Target, the FAD assembly factor SdhE from Pseudomonadota: MLAEVAKLRWRCRRGMRELDAILTNFLQTSYESLSVDDKVRFEALLELPDPELHAYLLGRYDATDANVEALLNRIRTEFHS

Starting binder, a nanobody (VHH) of 117 residues: EVQLVESGGGLVQPGGSLRLSCVGSGRTFDDGITGWYRQAPGQEPEFLARITSDGSIKYADSVKGRFTISRDLAKSTVYLQMDYLKPEDTAVYYCNAFPLPTLSLAWGQGTQVTVSS

A model of the two together, with the target as the first chain:
């Protein structure tokens, strides 16, 4: 459990300061409360190229899947609130 | 819309092997992430393995060395080779896909694997 969270924290550090801050904040505040599906979605989003993931997290791109868009909105809201 | 169908499950004895297949519609596996999970009754789904479009592979520690994920993009199929099966591997096995063009998580319906003498 702790090793898995530490591995996720390492994956959230991508070398882009704004992206790192957004992802690390969400990992610390909300990841453990996610449903199984949303945990899968979050981990899969980390496999996106940094420019694309950043565009989604800034709200420049909207996901067509309602569940992915809801997760993105939660990440955005928790960082900016 | 993405459709995934698992097959290859069945009854095997401890120490045996099975090869699961996950067939996806169209170019489901060309871009994105594909993985295998399993769920025993009364438990949460457990991550087993995943492969990204660039070929990066990850295994759960519980199956590393016994399970092998692979793919055949021409057949739109992802495989899970399971060796040295144990009774605790008994579960319904699911594949999933997260295609980058759609960013839509899709799950298959599952295939039962039972390891018992």
């Amino acid at each position: 459990m702790l090793a898995e969270v530490a591995k996720l924290r390492w994956r959230c550090r991508r070398g882009m300061r704004e992206l790192d801050a957004i992802l690390t904040n969400f990992l610390q505040t909300s990841y453990e409360s996610l449903s199984v599906d949303d945990k899968v979605r979050f981990e899969a989003l980390l496999e996106l190229p940094d420019p694309e993931l950043h565009a989604y997290l800034l709200g420049r791109y909207d996901a067509t899947d309602a569940n992915v868009e809801a997760l993105l909105n939660r990440i955005r809201t928790e960082f900016h609130s | 819309e993405v459709q995934l169908v698992e097959s290859g499950g069945g009854l095997v004895q401890p120490g045996g092997s099975l090869r699961l297949s996950c067939v996806g519609s169209g170019r489901t596996f060309d871009d994105g992430i594909t993985g295998w999970y399993r769920q025993a009754p009364g438990q949460e789904p457990e991550f087993l393995a995943r492969i990204t479009s660039d070929g990066s592979i990850k295994y759960a520690d519980s199956v590393k060395g016994r399970f092998t994920i692979s793919r055949d993009l021409a057949k739109s199929t992802v495989y899970l080779q399971m060796d040295y099966l144990k009774p605790e591997d008994t579960a319904v096995y699911y594949c999933n896909a997260f295609p980058l063009p759609t960013l839509s998580l899709a799950w298959g319906q599952g295939t039962q694997v039972t390891v018992s003498s």

The site was mostly helical, centred on target V36, D37, V40, R41, E43, A44 and E47, with L48 and D65 in nearby loops. The nanobody began with CDR3 against this surface, helped by CDR1, CDR2 and framework residues. Numbering runs sequentially along each chain and follows no antibody scheme. All structures and binding changes here were computed, and none was measured in the lab.

Step 1 was P101→R in CDR3, and its predicted effect on affinity was beneficial. Neither side chain held a steady contact with the target. Elsewhere, binder I33 gained packing against target E43 and binder Y37 against target V36, while binder R50 lost its salt bridge to target E47. These mixed changes did not clearly explain the gain. The variant became the best design so far.

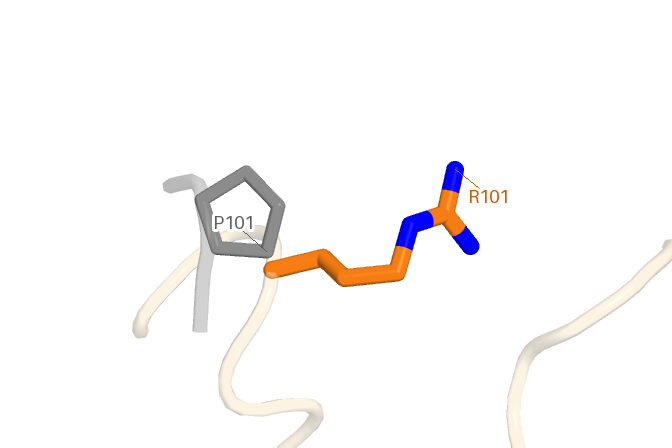
P101→R, with the old side chain in gray and the new in orange; target residues are blue in these close-ups, though none is near enough to appear here. Each close-up shows one of several predicted models, with close polar atoms joined by dashes; a bond that most other predictions lack is treated as absent in the text.

With F98→Y in CDR3, the step 2 variant was expected to fall far short of the best design so far. F98 had rested against target R41, A44 and V68, and the tyrosine variant could not be placed reliably on the target. Tyrosine adds only a hydroxyl, which suggested that this spot had little room for it or no polar partner to offer. F98 stayed.

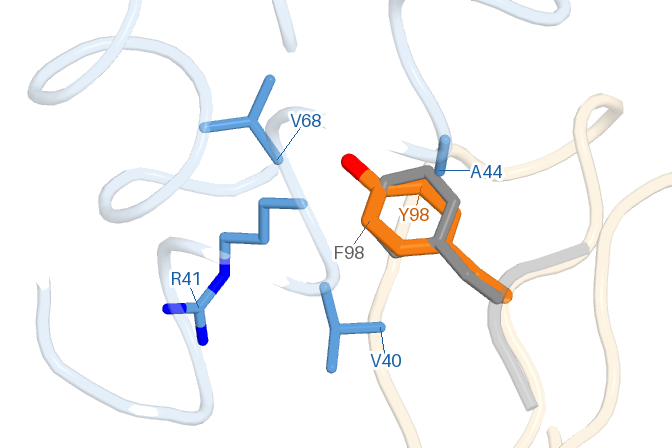
F98→Y beside target V40, R41, A44 and V68.

Step 3 paired N96→G with F98→L, and the predicted consequence was greatly weakened binding. N96 had only grazed target V40, and no dependable complex emerged. Leucine is hydrophobic but lacks the broad, flat ring, while glycine may have loosened the base of CDR3. Both were discarded.

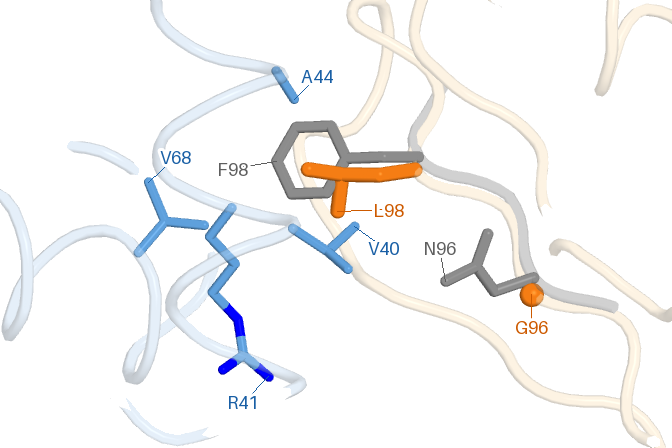
N96→G and F98→L with target V40, R41, A44 and V68.

For I33→L in CDR1 with L100→E in CDR3, step 4 gave lower predicted affinity than the best design so far. Packing at binder position 33 moved from target E43 and A44 to A44 and E47. L100 had lain against target E47 and L48; glutamate kept the L48 contact but came close to target E52. Repulsion between the acids was a plausible cause, though not an isolated one, and neither substitution was kept.

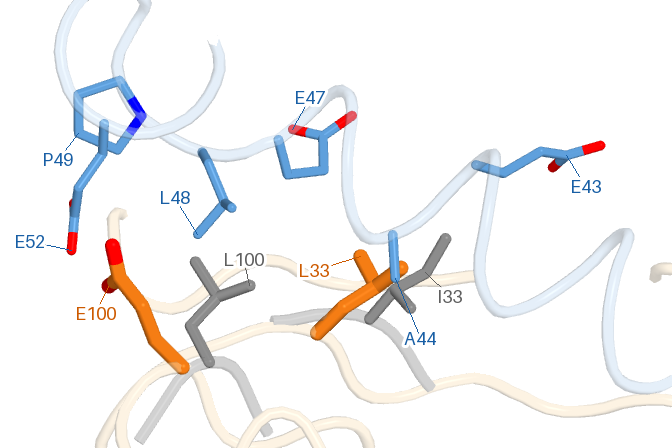
I33→L and L100→E among target E43, A44, E47, L48 and E52.

Step 5 tested I33→T, which in the model neither helped nor hurt binding. The smaller, more polar threonine only brushed target A44 and E47, where isoleucine had packed against E43 and A44. That packing apparently contributed little. The design kept I33.

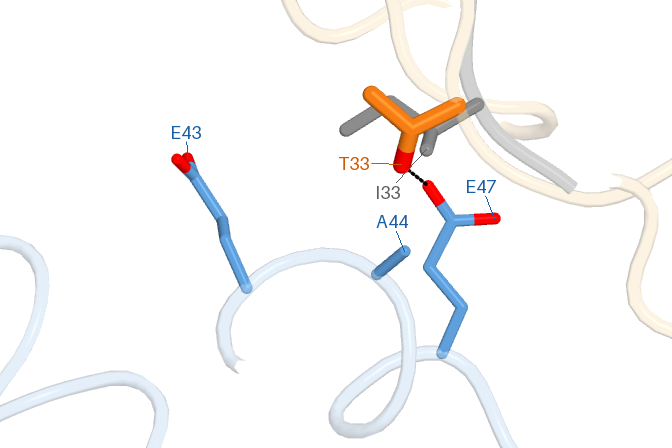
I33→T near target E43, A44 and E47.

In step 6, F98→W and L105→K, both in CDR3, were predicted to make the binder stick far less tightly. L105 had covered target D37, V40 and R41, next to the patch under F98. The variant had no reliable binding position. Tryptophan may have been too bulky, or lysine unwelcome beside target R41, and the pair was dropped.

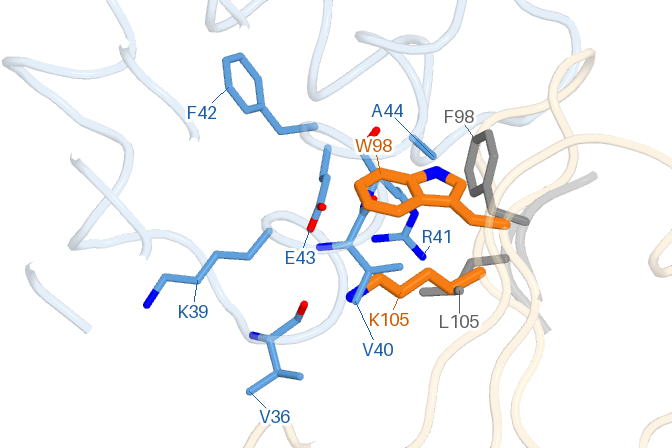
F98→W and L105→K laid onto the earlier design's pose, with target residues including V40, R41 and A44.

Step 7 combined F98→P with L105→S, and the expected effect on affinity was severely detrimental. Again no complex could be modelled with confidence. Proline removes the ring and constrains the backbone, and serine is small and polar, so much of the hydrophobic cover over target V40, R41 and A44 was probably lost. Neither was retained.

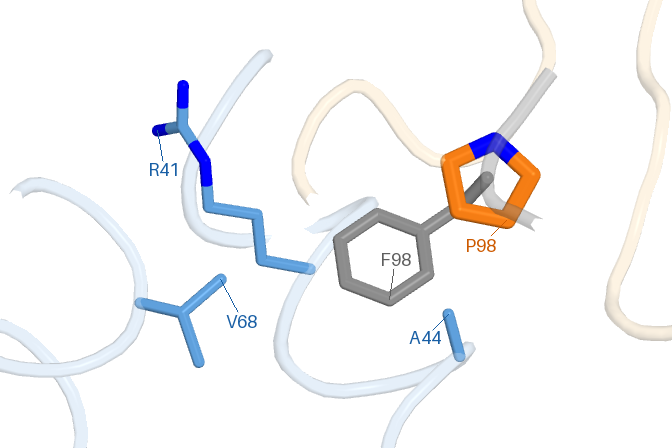
F98→P laid onto the earlier design's pose, beside target R41, A44 and V68.

Given F98→W and L105→S, the step 8 variant was expected to bind much more weakly than the best design so far. Its placement on the target was uncertain too. Avoiding the lysine of step 6 had not rescued the tryptophan variant, although serine could have been harmful in its own right. Both original residues stayed.

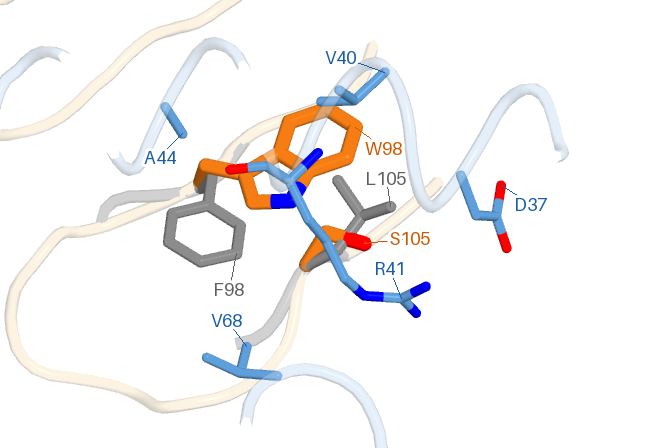
F98→W and L105→S laid onto the earlier design's pose, with target D37, V40, R41, A44 and V68.

Step 9 introduced L100→I and L105→V, with sharply weakened binding as the computed consequence. The leucines had packed against target E47 and L48 and against target D37, V40 and R41, respectively, and the variant yielded no trustworthy pose. Both replacements are hydrophobic but branch nearer the backbone, so shape or reach probably mattered at one position or both. They were discarded.

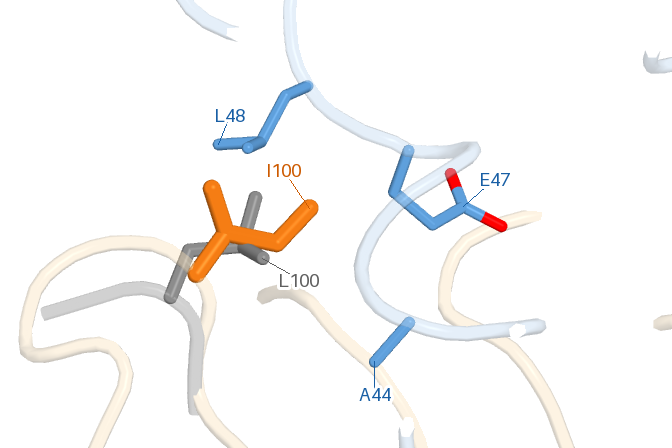
L100→I near target A44, E47 and L48.

With L103→R and S104→N in CDR3, predicted affinity in step 10 was lower. L103 had leaned on target Y56; arginine hydrogen-bonded to it and formed a salt bridge with target E52. Asparagine lost the hydrogen bond from S104 to target D65. The new polar contacts apparently did not make up for what was given away, and the pair was not kept.

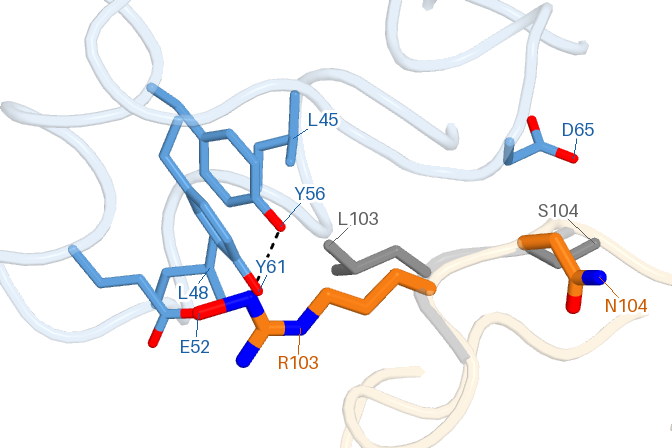
L103→R and S104→N with target L48, E52, Y56 and D65.

Step 11 evaluated F98→M with S104→P, which hurt modelled binding. Methionine, flexible and hydrophobic, still reached target R41, A44 and V68. Proline gave up the hydrogen bond to target D65, and binder L103 came off target Y56. Either substitution could have been responsible, and neither went forward.

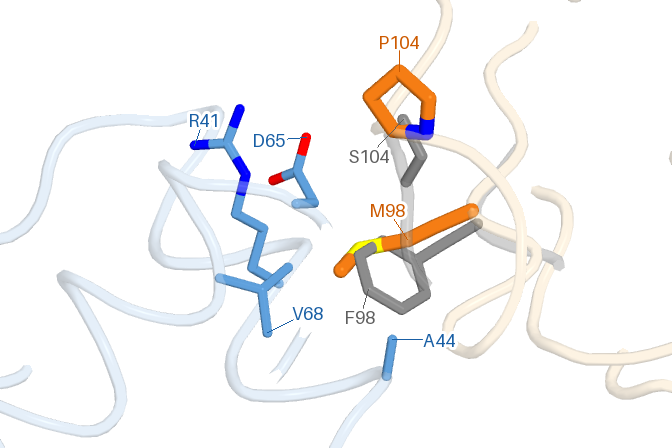
F98→M and S104→P with target R41, A44, D65 and V68.

In step 12, G32→A in CDR1 and K58→R in CDR2 were predicted to make the binder stick more tightly. Position 32 had no lasting target contact either way. K58 had formed salt bridges with target E4 and E43, whereas arginine paired with target E47 and lay against target R11 despite their like charge. Binder D61 gained a salt bridge to target K7, and binder L103 and W107 gained packing on target V68 and V40, respectively. The credit could not be divided, and both substitutions entered the best design so far.

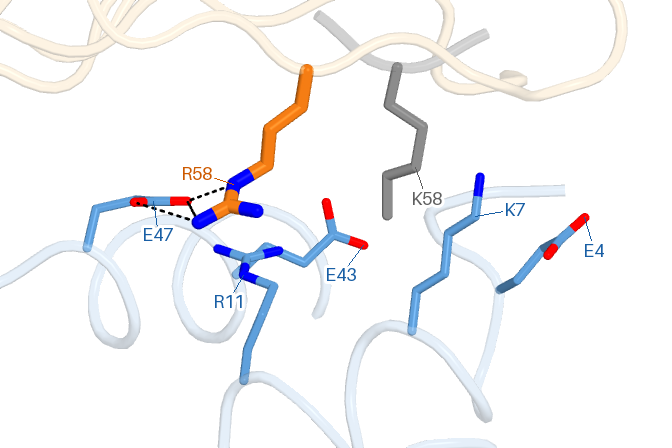
K58→R among target E4, K7, R11, E43 and E47.

Step 13 made the reversion R58→K together with T102→D in CDR3, and the predicted effect was detrimental. Lysine stayed near target R11 but lost the packing there and the salt bridge to target E47. Aspartate, like threonine, made only glancing contact with target T64 and D65. The result fitted a preference for arginine, though an acid near target D65 may also have cost something. R58 and T102 stayed.

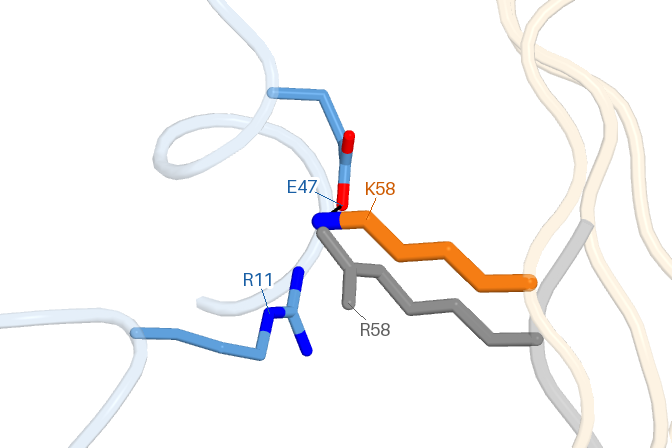
R58→K beside target R11 and E47.

Given I33→F and L100→Y, the step 14 variant was expected to surpass the best design so far by a wide margin. Isoleucine had touched target A44 and E47, and phenylalanine extended that coverage to V40 and E43. L100 had by then only skimmed target L48; tyrosine packed against A44 and L48 and hydrogen-bonded to the A44 backbone. The pose shifted, with binder R58 trading target E47 for E4, binder L103 reaching target A63 and binder S104 losing its bond to target D65. Alanine's small side chain leaves a helix surface open, which probably suited the two rings. Both were carried forward, their separate shares unknown.

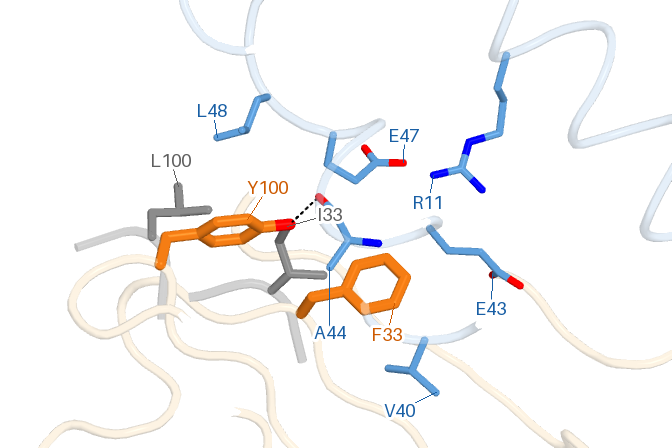
I33→F and L100→Y against target V40, E43, A44, E47 and L48.

Step 15 tried F33→A with T102→P, and the predicted consequence was much weaker binding. Alanine gave up the ring's broad packing, retaining just a light touch on target E47. Proline, which has no backbone NH, lost the main-chain hydrogen bond that T102 made to target T64. The binder shifted, and its Y100 stopped packing on target A44. New salt bridges from binder R50 and R58 to target E47 evidently did not compensate, so the pair was dropped.

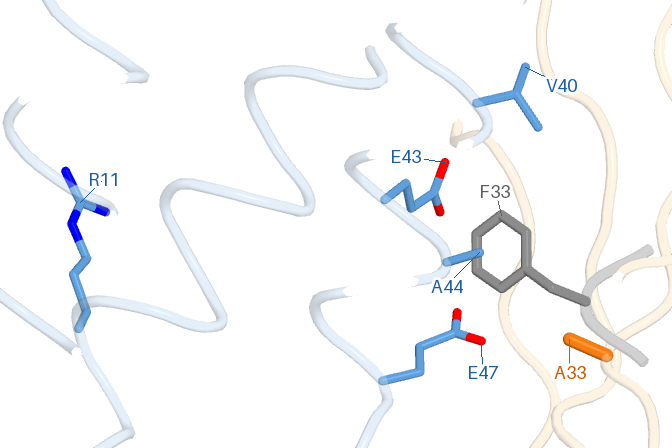
F33→A with target V40, E43, A44 and E47.

For T28→V in CDR1 with S104→T, step 16 gave predicted affinity similar to that of the best design so far. Position 28 stayed clear of the target. T104 restored a hydrogen bond to target D65, while binder R58 lost its salt bridge to target E4 and binder L105 its packing on target R41. These changes may have cancelled or simply been minor, and the variant was not adopted.

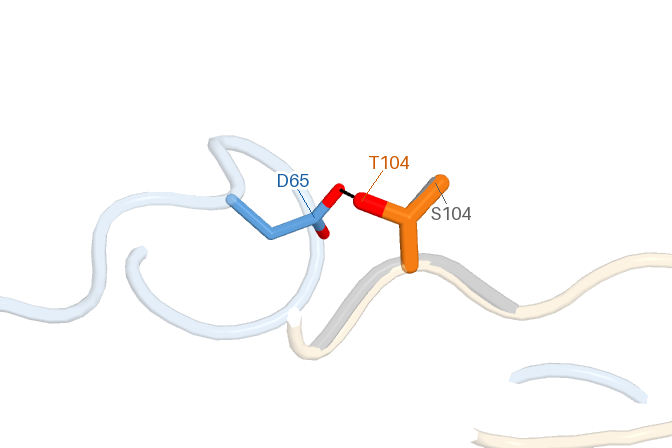
S104→T beside target D65.

Step 17 examined N96→Y, which made no appreciable difference to computed binding. Tyrosine packed against target V40, which asparagine had only grazed, and binder W107 also gained contact there. Binder F33, Y37 and L105 already covered that valine, perhaps leaving little to gain. N96 was retained.

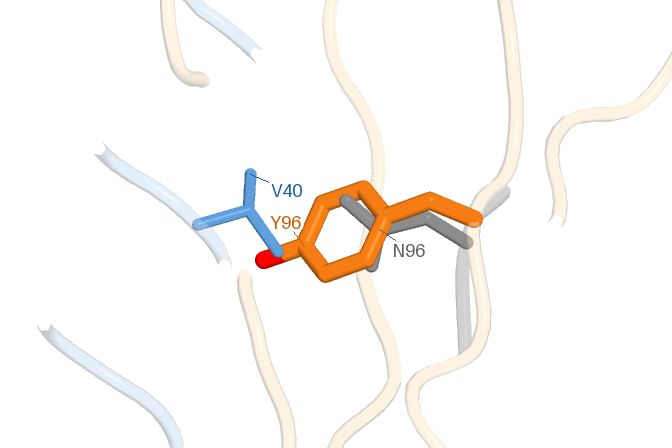
N96→Y beside target V40.

In step 18, F98→H and L103→F were predicted to make the binder stick much less tightly. The more polar histidine kept target A44 but lost R41 and V68. L103 had packed against target A63 and V68, and phenylalanine spread over target L45, L48, Y56 and V68. Binder Y100 lost both its packing and its hydrogen bond at target A44, bonding to target E52 instead. Wider contact at position 103 seemingly could not offset a disturbed centre, and may have helped disturb it. Neither substitution was kept.

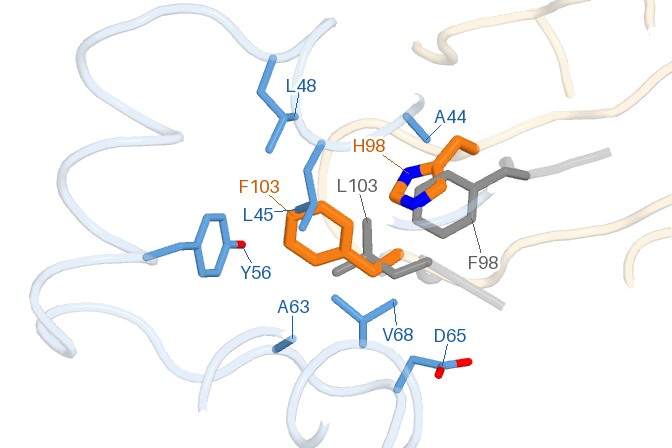
F98→H and L103→F with target A44, L45, L48, Y56, A63 and V68.

Step 19 joined Y100→A to L103→Y, and the expected effect on affinity was strongly detrimental. Alanine kept none of the tyrosine's contacts with target A44 and L48. Y103 rested on target Y56, leaving A63 and V68. This was consistent with an important role for Y100, although the larger residue at 103 may have shared the blame. Both were discarded.

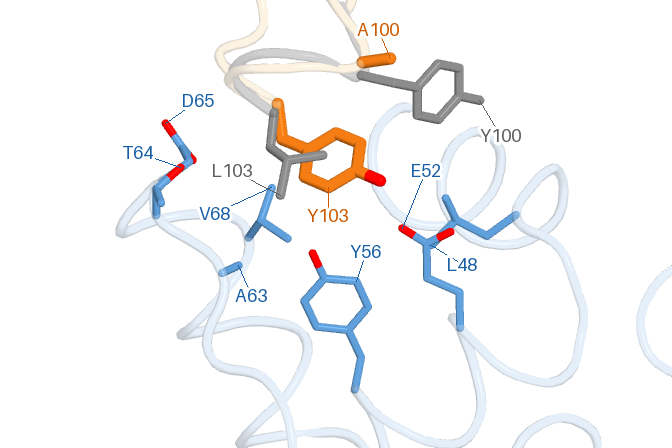
Y100→A and L103→Y with target L48, Y56, A63 and V68.

The best design overall came from step 14 and carried G32→A, I33→F, K58→R, L100→Y and P101→R. It was predicted to bind far better than the starting nanobody, with a confidently modelled interface.

Final sequence: EVQLVESGGGLVQPGGSLRLSCVGSGRTFDDAFTGWYRQAPGQEPEFLARITSDGSIRYADSVKGRFTISRDLAKSTVYLQMDYLKPEDTAVYYCNAFPYRTLSLAWGQGTQVTVSS

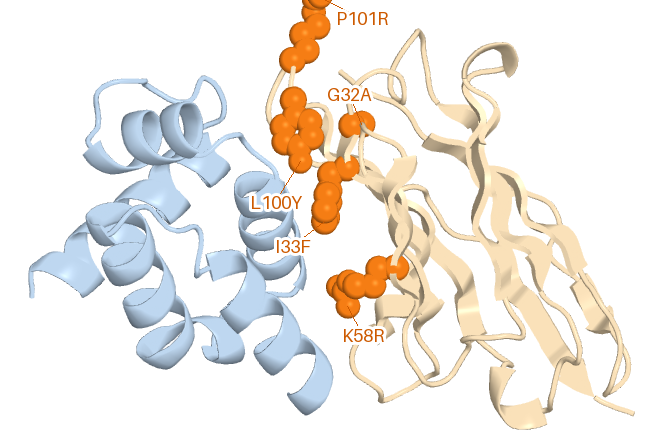
The whole final complex, with the target in pale blue, the binder in pale orange and the side chains that differ from the start as orange spheres.

The predictions favored aromatic rings gathered around target A44: binder F33 extending to target V40, E43 and E47, binder F98 to target R41 and V68, and binder Y100 to target L48, with a hydrogen bond to the A44 backbone. Position 98 looked the most demanding, since every variant that altered it lost predicted binding, though only tyrosine was tested alone. Leucine was preferred at binder 105, over target D37, V40 and R41, and at binder 103, against target A63 and V68, on the evidence of paired substitutions. Framework Y37, P45 and W107 completed the surface at target V36, D37 and V40.

Around that core, the models favored arginine at binder 101, for reasons the contacts left unclear, and at binder 58, near the target's glutamates, alongside A32. They disfavored variants that shrank F33 or Y100, put an acid at binder 100 or 102, or placed proline at 102 or 104. Extra salt bridges and hydrogen bonds did not reliably raise predicted affinity, and did not rescue designs that had lost packing around target A44.